# Antibody edits at the surface of a SnoaL-like domain

The surface this antibody Fv covers on its target, a SnoaL-like domain-containing protein from Pseudomonadota, combines a helix, parts of several strands and the loops around them. Every structure and every effect on binding described here is computed by a predictive model, not measured.

Target sequence: MSDAVTDYDHLLRSNLNRVFNERDPAKREAAIAELFVETPVMFEPTDIVQGRDAISQVAGQLLQKFGADFAFVPIATAVGHHGLARLAWQAGPRGGPVAVTGADVAEIVDGRIARLWVLLDPPT

Starting Fv: VH: QVQLQESGPGLVKPSQTLSLTCSFSGFSLSTMGDAVGWIRQPSGKGLEWLAHIDFYGGKYYNPSLKSRLTISKDTSKNQVSLKITSVTAADTAVYFCAHMNFLLRTFDYWGQGTLVTVSS VL: DIQMTQSTSSLSASVGDRVTITCRASQSVKGYLNWYQQKPGKAVKLLIYYAKYLESGVPSRFSGSGSGTDYTLTISSLQQEDFATYFCQQVYTLTWTFGQGTKLEIK

This is the structural model for those sequences.
């Protein structure tokens, strides 16, 4: 049963921390099964990623590209209503300078992420 | 394995347009986090960033040279091109293309460079 | 634009020495600083990003430190293959700038 009031901030922070910051594939895949619908779609700037397994693979490849010290960190409370939510984040080495900023925008169905847009800010 | 190779004319006459091509393998410039940049080095001098183009197609130019620079990509051919208009002797340099880790702001893989001489 | 100054254009050292190369920015770059190695006839190699993080495959004898305007690259025990020119680069602003380089010559 989906919550009468979806906790968008908890859901999107959980995705960031337990999927896109999680380097262990088994833990990441368990989190995806909890947080995403069965047939989710993730929209990246130049690619469409279909399915839970593909999302896990993309998250792992991204983390491997940036090395062990890289993390995504929320920079504000998520804002959401009517099944749409946005979470702003920053990323870079843990405890180091901010390398990039962006936002996740998610369509939520029955308390789970159905579609996820990953938006990257241009450098400032 | 990431590899980049520059190609260019070798010799260009003053006032002409210099055209350079970077051919690369081991990454796709359509993948999040990838970019390609151009850096030059006049003989016996330091490195100067010229431009880069990212996976989105965003174009970034050195402001001191922006009016003369055009960067573009052909993702299907794994190529990036740079044009420099109205060249002078000051544009004589070794020109490098490099893969840029766009999220870390690093030039982590470089080509070997190609010499371009601007001379009558 | 932020100017990057490497006050030493050339230095000599012996194999086994500890070597320090400095880089000063005209204003704070807040740790947004990379180090590169250039050898004749070879591709330029990234060594250090964000002042202190070692690029994959770079030997642990290389380290970086600094903050604000002042940054250093240290080679803890110089090896024959470390003969090269070393460049710092700031990536804090949109106009990315390099230091003029420090040539390290092995005695």
């Amino acid at each position: 049963m989906s919550d009468a009031v979806t906790d968008y901030d908890h859901l999107l922070r959980s995705n960031l921390n337990r999927v896109f910051n999680e380097r262990d594939p088994a833990k990441r895949e368990a989190a995806i099964a909890e947080l995403f619908v069965e047939t989710p779609v993730m929209f990246e700037p130049t690619d469409i990623v279909q399915g839970r397994d593909a999302i896990s693979q993309v998250a792992g490849q991204l983390l491997q590209k940036f090395g062990a010290d890289f993390a995504f960190v929320p920079i504000a409370t998520a804002v959401g209503h009517h099944g749409l939510a946005r979470l702003a984040w920053q990323a870079g080495p843990r405890g180091g300078p901010v390398a990039v900023t962006g936002a996740d925008v998610a369509e939520i169905v029955d308390g789970r992420i159905a579609r996820l847009w990953v938006l990257l800010d241009p450098p400032t | 394995q990431v590899q980049l190779q520059e190609s260019g004319p070798g010799l260009v006459k003053p006032s002409q347009t210099l055209s350079l091509t970077c051919s690369f393998s081991g990454f796709s410039l359509s993948t999040m986090g990838d970019a390609v940049g151009w850096i030059r080095q006049p003989s016996g001098k330091g490195l100067e960033w010229l431009a880069h183009i990212d996976f989105y197609g965003g174009k970034y130019y050195n402001p001191s040279l922006k009016s003369r620079l055009t960067i573009s990509k052909d993702t299907s051919k794994n190529q990036v091109s740079l044009k420099i208009t109205s060249v002078t002797a000051a544009d004589t340099a070794v020109y490098f293309c490099a893969h840029m880790n766009f999220l870390l702001r690093t030039f982590d893989y470089w080509g070997q460079g190609t010499l371009v001489t601007v001379s009558s | 634009d932020i100017q990057m100054t490497q006050s030493t254009s050339s230095l000599s050292a012996s194999v086994g020495d500890r070597v320090t190369i400095t880089c000063r920015a005209s204003q704070s770059v807040k740790g947004y600083l990379n180090w590169y190695q250039q050898k004749p006839g070879k591709a330029v190699k990234l060594l250090i990003y964000y002042a202190k993080y070692l690029e994959s495959g770079v030997p642990s004898r290389f380290s970086g430190s600094g903050s604000g305007t002042d940054y250093t690259l240290t080679i803890s025990s110089l090896q024959q293959e470390d003969f090269a020119t070393y460049f710092c680069q700031q990536v804090y602003t949109l106009t990315w700038t390099f230091g003029q380089g420090t040539k390290l010559e092995i005695k």

Numbering runs sequentially along each chain, not by an antibody scheme. Each variant is compared with the parent sequence, meaning the best design up to that point.

## CDR-L1 and CDR-H3

Light-chain K30Y replaces a lysine in CDR-L1 with tyrosine. The starting Fv cannot be placed reliably on the target, so Lys30 has no assignable partners. The predicted change in binding is a decrease, and the edit is dropped. The variant has no dependable placement either, leaving no contacts to explain the result.

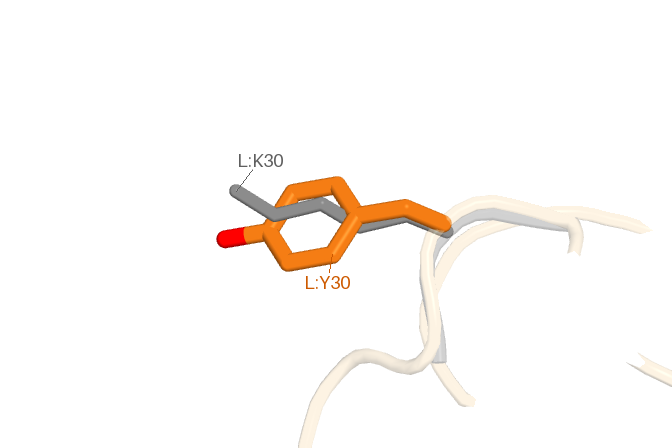
Light-chain K30Y, with the old side chain gray and the new one orange; target residues, blue in these close-ups, are too distant to be drawn here. Only one of the repeated predictions is pictured each time, with dashes for its possible hydrogen bonds; the description keeps to bonds found in a majority of the models.

Heavy-chain L103F puts an aromatic ring in CDR-H3, where Leu103 likewise has no assignable partners. This variant is predicted to leave the binder far better able to bind the target, and it becomes the parent sequence. The Fv now takes a well-defined position, with Phe103 against target Leu62 and Phe66 on the helix and Val100 and Leu120 on the strands. The larger, flatter side chain probably fills this hydrophobic patch more completely than leucine can.

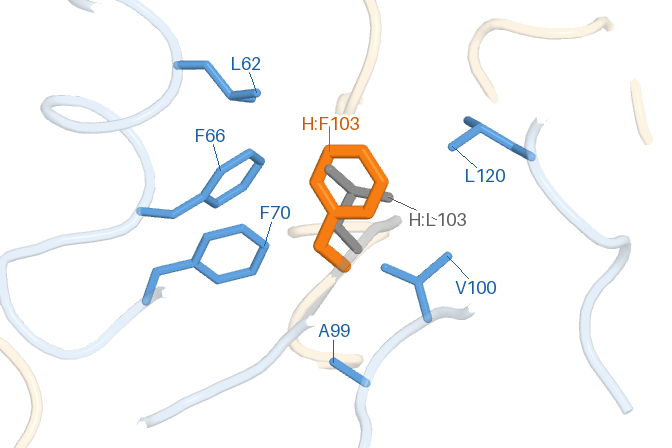
Heavy-chain L103F with target Leu62, Phe66, Phe70, Ala99, Val100 and Leu120.

## Along the target helix

Heavy-chain T31K adds a positive charge to CDR-H1, where Thr31 only grazes target Lys65. The edit appears roughly inconsequential for predicted binding and is not kept. The new lysine forms a salt bridge with target Asp47. That attraction may only just repay the cost of desolvating and ordering a flexible side chain, so an added contact need not be an improvement.

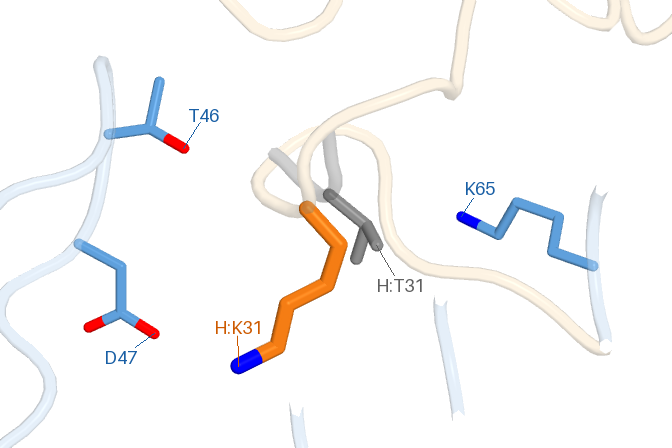
Heavy-chain T31K with target Thr46, Asp47 and Lys65.

Heavy-chain G33E introduces an acid in the same loop, at a glycine that also brushes target Lys65. The binder bearing it is predicted to engage the target far less tightly than the parent sequence does, so Gly33 stays. The complex no longer has a reliable arrangement. Although glutamate could in principle pair with the lysine, the loop may need glycine's small size or backbone freedom.

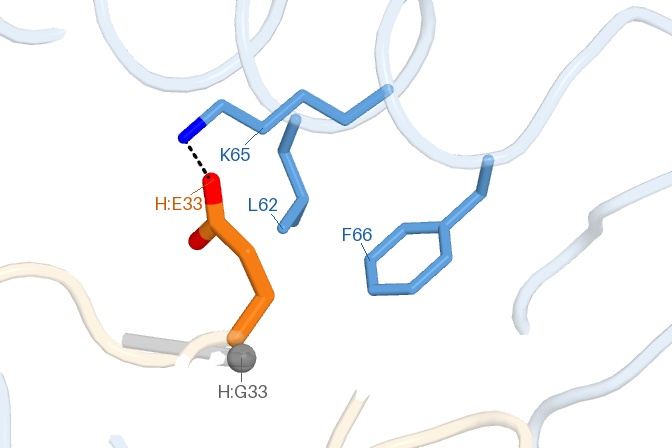
Heavy-chain G33E with target Leu62, Lys65 and Phe66.

Heavy-chain F103Y adds a hydroxyl to the ring lying against target Leu62, Phe66, Val100 and Leu120. The computed effect on binding is a decrease, and phenylalanine is retained. Tyr103 loses target Leu62 but keeps the other partners. A hydroxyl is probably costly to bury among nonpolar groups. Taken with the leucine comparison, this suggests a preference for a side chain that is both aromatic and fully hydrophobic.

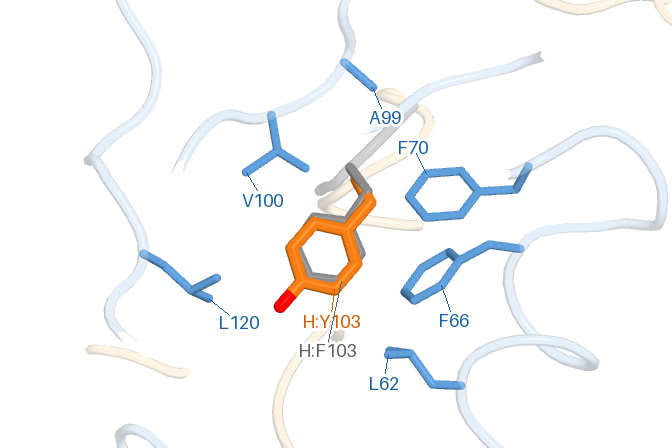
Heavy-chain F103Y with target Leu62, Phe66, Phe70, Ala99, Val100 and Leu120.

## The target's Pro93 loop and the binder's CDR-L3

Light-chain Y50V shrinks a CDR-L2 tyrosine that rests on target Pro93, Pro97 and Ala99. The variant is expected to leave the binder less able to bind, and it is set aside. Val50 still meets the prolines but no longer reaches target Ala99. Aromatic rings stack well on proline, and a short, branched side chain likely covers this stretch less fully.

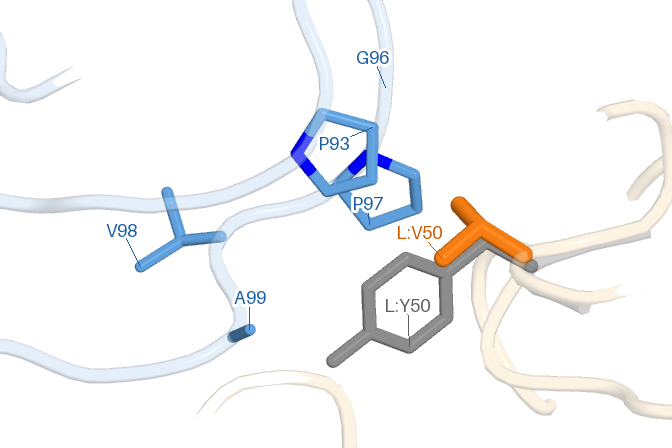
Light-chain Y50V with target Pro93, Gly96, Pro97, Val98 and Ala99.

Heavy-chain R105D reverses the charge of a CDR-H3 residue in light contact with target Val98, Ala99 and Thr124. The edit appears strongly detrimental to predicted binding, so arginine remains. The variant cannot be positioned with confidence. Such faint original contacts hardly explain the loss, though the arginine's length or charge may help hold CDR-H3 in shape.

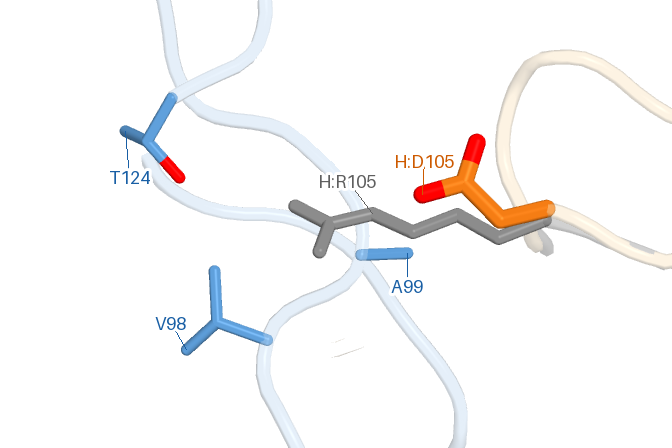
Heavy-chain R105D, laid onto the parent's pose, with target Val98, Ala99 and Thr124.

Light-chain W96L trims a CDR-L3 tryptophan that has no consistent contact with the target. The binder bearing it is predicted to engage the target far more tightly than the parent sequence does, and the edit is carried forward alongside heavy-chain L103F. Leu96 has no lasting target contact either, while heavy-chain Leu104 loses its contact with target Phe70, so the contacts do not explain the gain. This light-chain position usually lies between the variable domains near CDR-H3, and less bulk might let that loop settle more favorably.

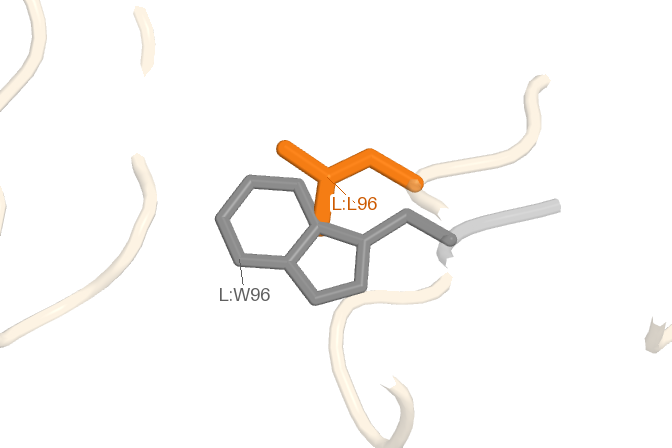
Light-chain W96L, with no target residue near enough to be drawn.

Light-chain Y50V is now made in the updated parent sequence, where Tyr50 still covers target Pro93, Pro97 and Ala99. The predicted change in binding is a large decrease, and tyrosine stays. Val50 again keeps only the prolines. Nearby, light-chain Tyr32 picks up target Ala99, both resting against it and hydrogen bonding to its backbone, and light-chain Tyr53 gains a hydrogen bond to the backbone of target Arg94. These additions apparently cannot make up for the missing ring.

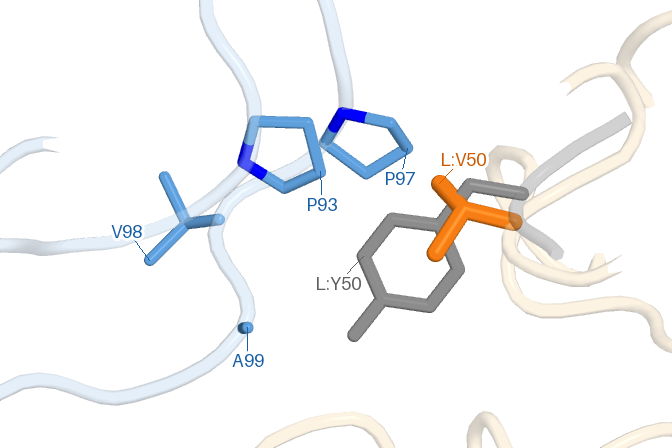
Light-chain Y50V with target Pro93, Pro97, Val98 and Ala99.

## CDR-H1 and CDR-L1

Heavy-chain M32S shortens a methionine that lies against target Glu44, Pro45, Leu62 and Leu120 and makes a backbone hydrogen bond to target Lys65. The variant is predicted to leave the binder less able to bind, so it is discarded. Ser32 preserves the hydrogen bond but none of the packing. Methionine's long nonpolar side chain probably earns its place by spanning the strands and helix.

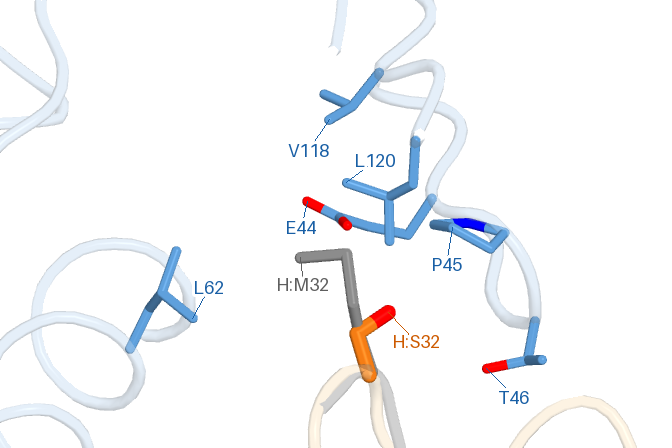
Heavy-chain M32S with target Glu44, Pro45, Thr46, Leu62, Val118 and Leu120.

Heavy-chain D34W places an indole where Asp34 forms a salt bridge with target Lys65. In the model, the edit appears highly detrimental to binding, and it is not adopted. Trp34 leans against the lysine, but the charge pairing is gone. Extra surface seems a poor substitute for a carboxylate here.

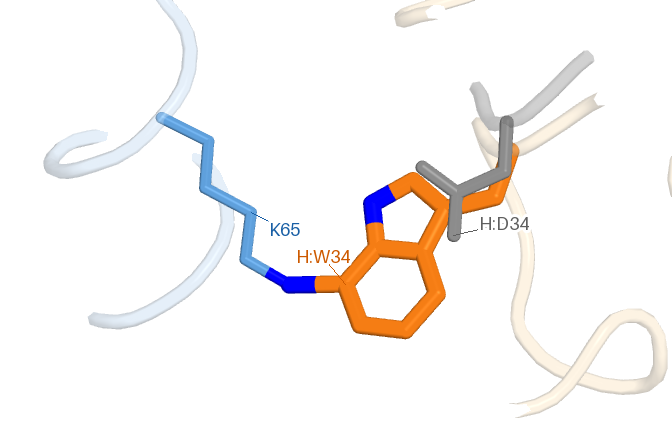
Heavy-chain D34W with target Lys65.

Light-chain G31M adds a long side chain at a CDR-L1 glycine that skims target Pro97. The resulting binder is expected to engage the target far less tightly than the parent sequence does, so glycine is kept. Met31 makes the same marginal contact, which offers no explanation. Crowding or a change in loop conformation is possible.

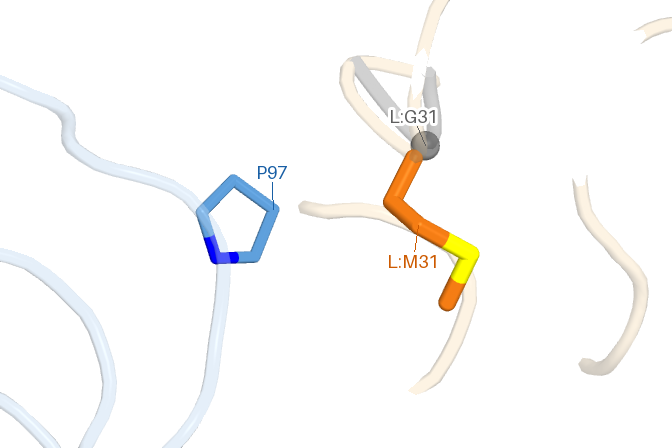
Light-chain G31M with target Pro97.

## Around target Pro45, Lys65 and Asp69

Heavy-chain Y56Q exchanges a CDR-H2 ring resting on target Pro45 for a flexible amide. The computed change in binding is an increase, and the edit joins the parent sequence. Gln56 still contacts that proline, while heavy-chain Met32 no longer does. The contacts do not make the benefit clear, but a slimmer polar side chain may fit more easily beside this target loop.

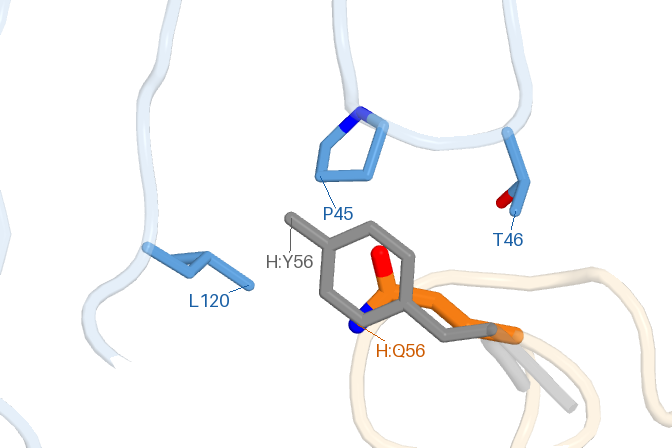
Heavy-chain Y56Q with target Pro45, Thr46 and Leu120.

Heavy-chain D34S puts a small, neutral residue in place of the aspartate paired with target Lys65. This variant is predicted to leave the binder much less able to bind, and Asp34 remains. Ser34 hydrogen bonds to the lysine but cannot form a salt bridge. Since both bulky tryptophan and small serine maintain contact yet fare badly, the negative charge is probably what matters.

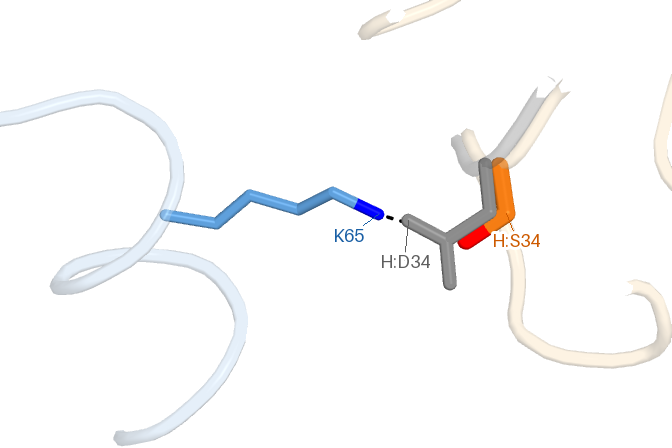
Heavy-chain D34S with target Lys65.

Light-chain Y49E changes a framework tyrosine in glancing contact with target Phe66, Asp69 and Pro93. The edit appears severely detrimental to modelled binding and is left out. No trustworthy bound arrangement emerges. Glutamate might be repelled by target Asp69, or removing the ring might deprive the neighboring binder loops of support.

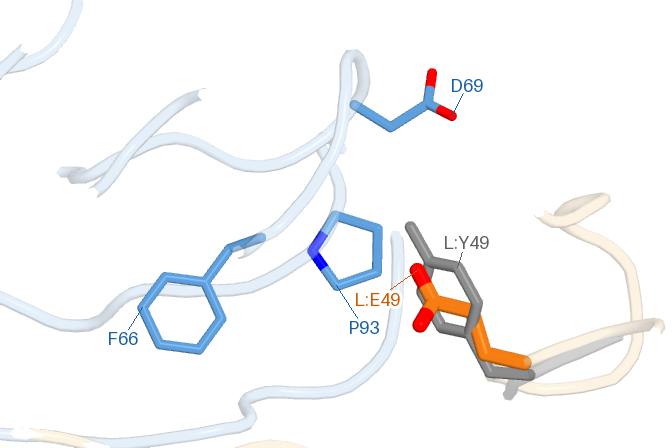
Light-chain Y49E, laid onto the parent's pose, with target Phe66, Asp69 and Pro93.

## The interface as a whole

The best design in the series combines heavy-chain L103F and Y56Q with light-chain W96L. It has a confidently modelled interface and is predicted to bind far better than the starting Fv.

Final Fv: VH: QVQLQESGPGLVKPSQTLSLTCSFSGFSLSTMGDAVGWIRQPSGKGLEWLAHIDFQGGKYYNPSLKSRLTISKDTSKNQVSLKITSVTAADTAVYFCAHMNFFLRTFDYWGQGTLVTVSS VL: DIQMTQSTSSLSASVGDRVTITCRASQSVKGYLNWYQQKPGKAVKLLIYYAKYLESGVPSRFSGSGSGTDYTLTISSLQQEDFATYFCQQVYTLTLTFGQGTKLEIK

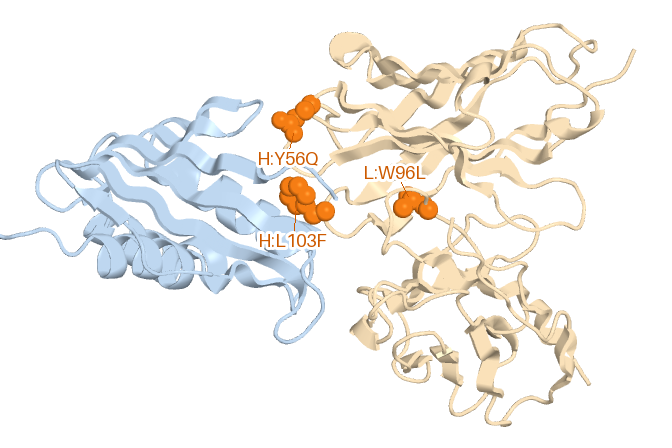
The final complex, with the target pale blue, the binder pale orange and the side chains that differ from the start as orange spheres.

The predictions favor a nonpolar aromatic ring at heavy-chain position 103, facing target Phe66, Val100 and Leu120. Its contact with target Leu62 is absent from the final complex and so seems dispensable. Beside it, they favor a long hydrophobic side chain like heavy-chain Met32 and a negative charge like heavy-chain Asp34 opposite target Lys65.

Over the target's Pro93 loop, the preference is for a ring at light-chain position 50. Light-chain Tyr32 and Tyr53 also cover that loop, while heavy-chain Tyr60 and Phe102 and light-chain Leu94 meet target Pro123, although no variant tests those residues. Less bulk is favored at light-chain position 96, as leucine, and at heavy-chain position 56, as glutamine.

The predictions argue against adding a hydroxyl to heavy-chain Phe103, neutralizing heavy-chain Asp34, or placing long side chains at heavy-chain Gly33 and light-chain Gly31. They also disfavor acids in place of heavy-chain Arg105 and light-chain Tyr49. A residue that makes little contact with this target is not necessarily free to change.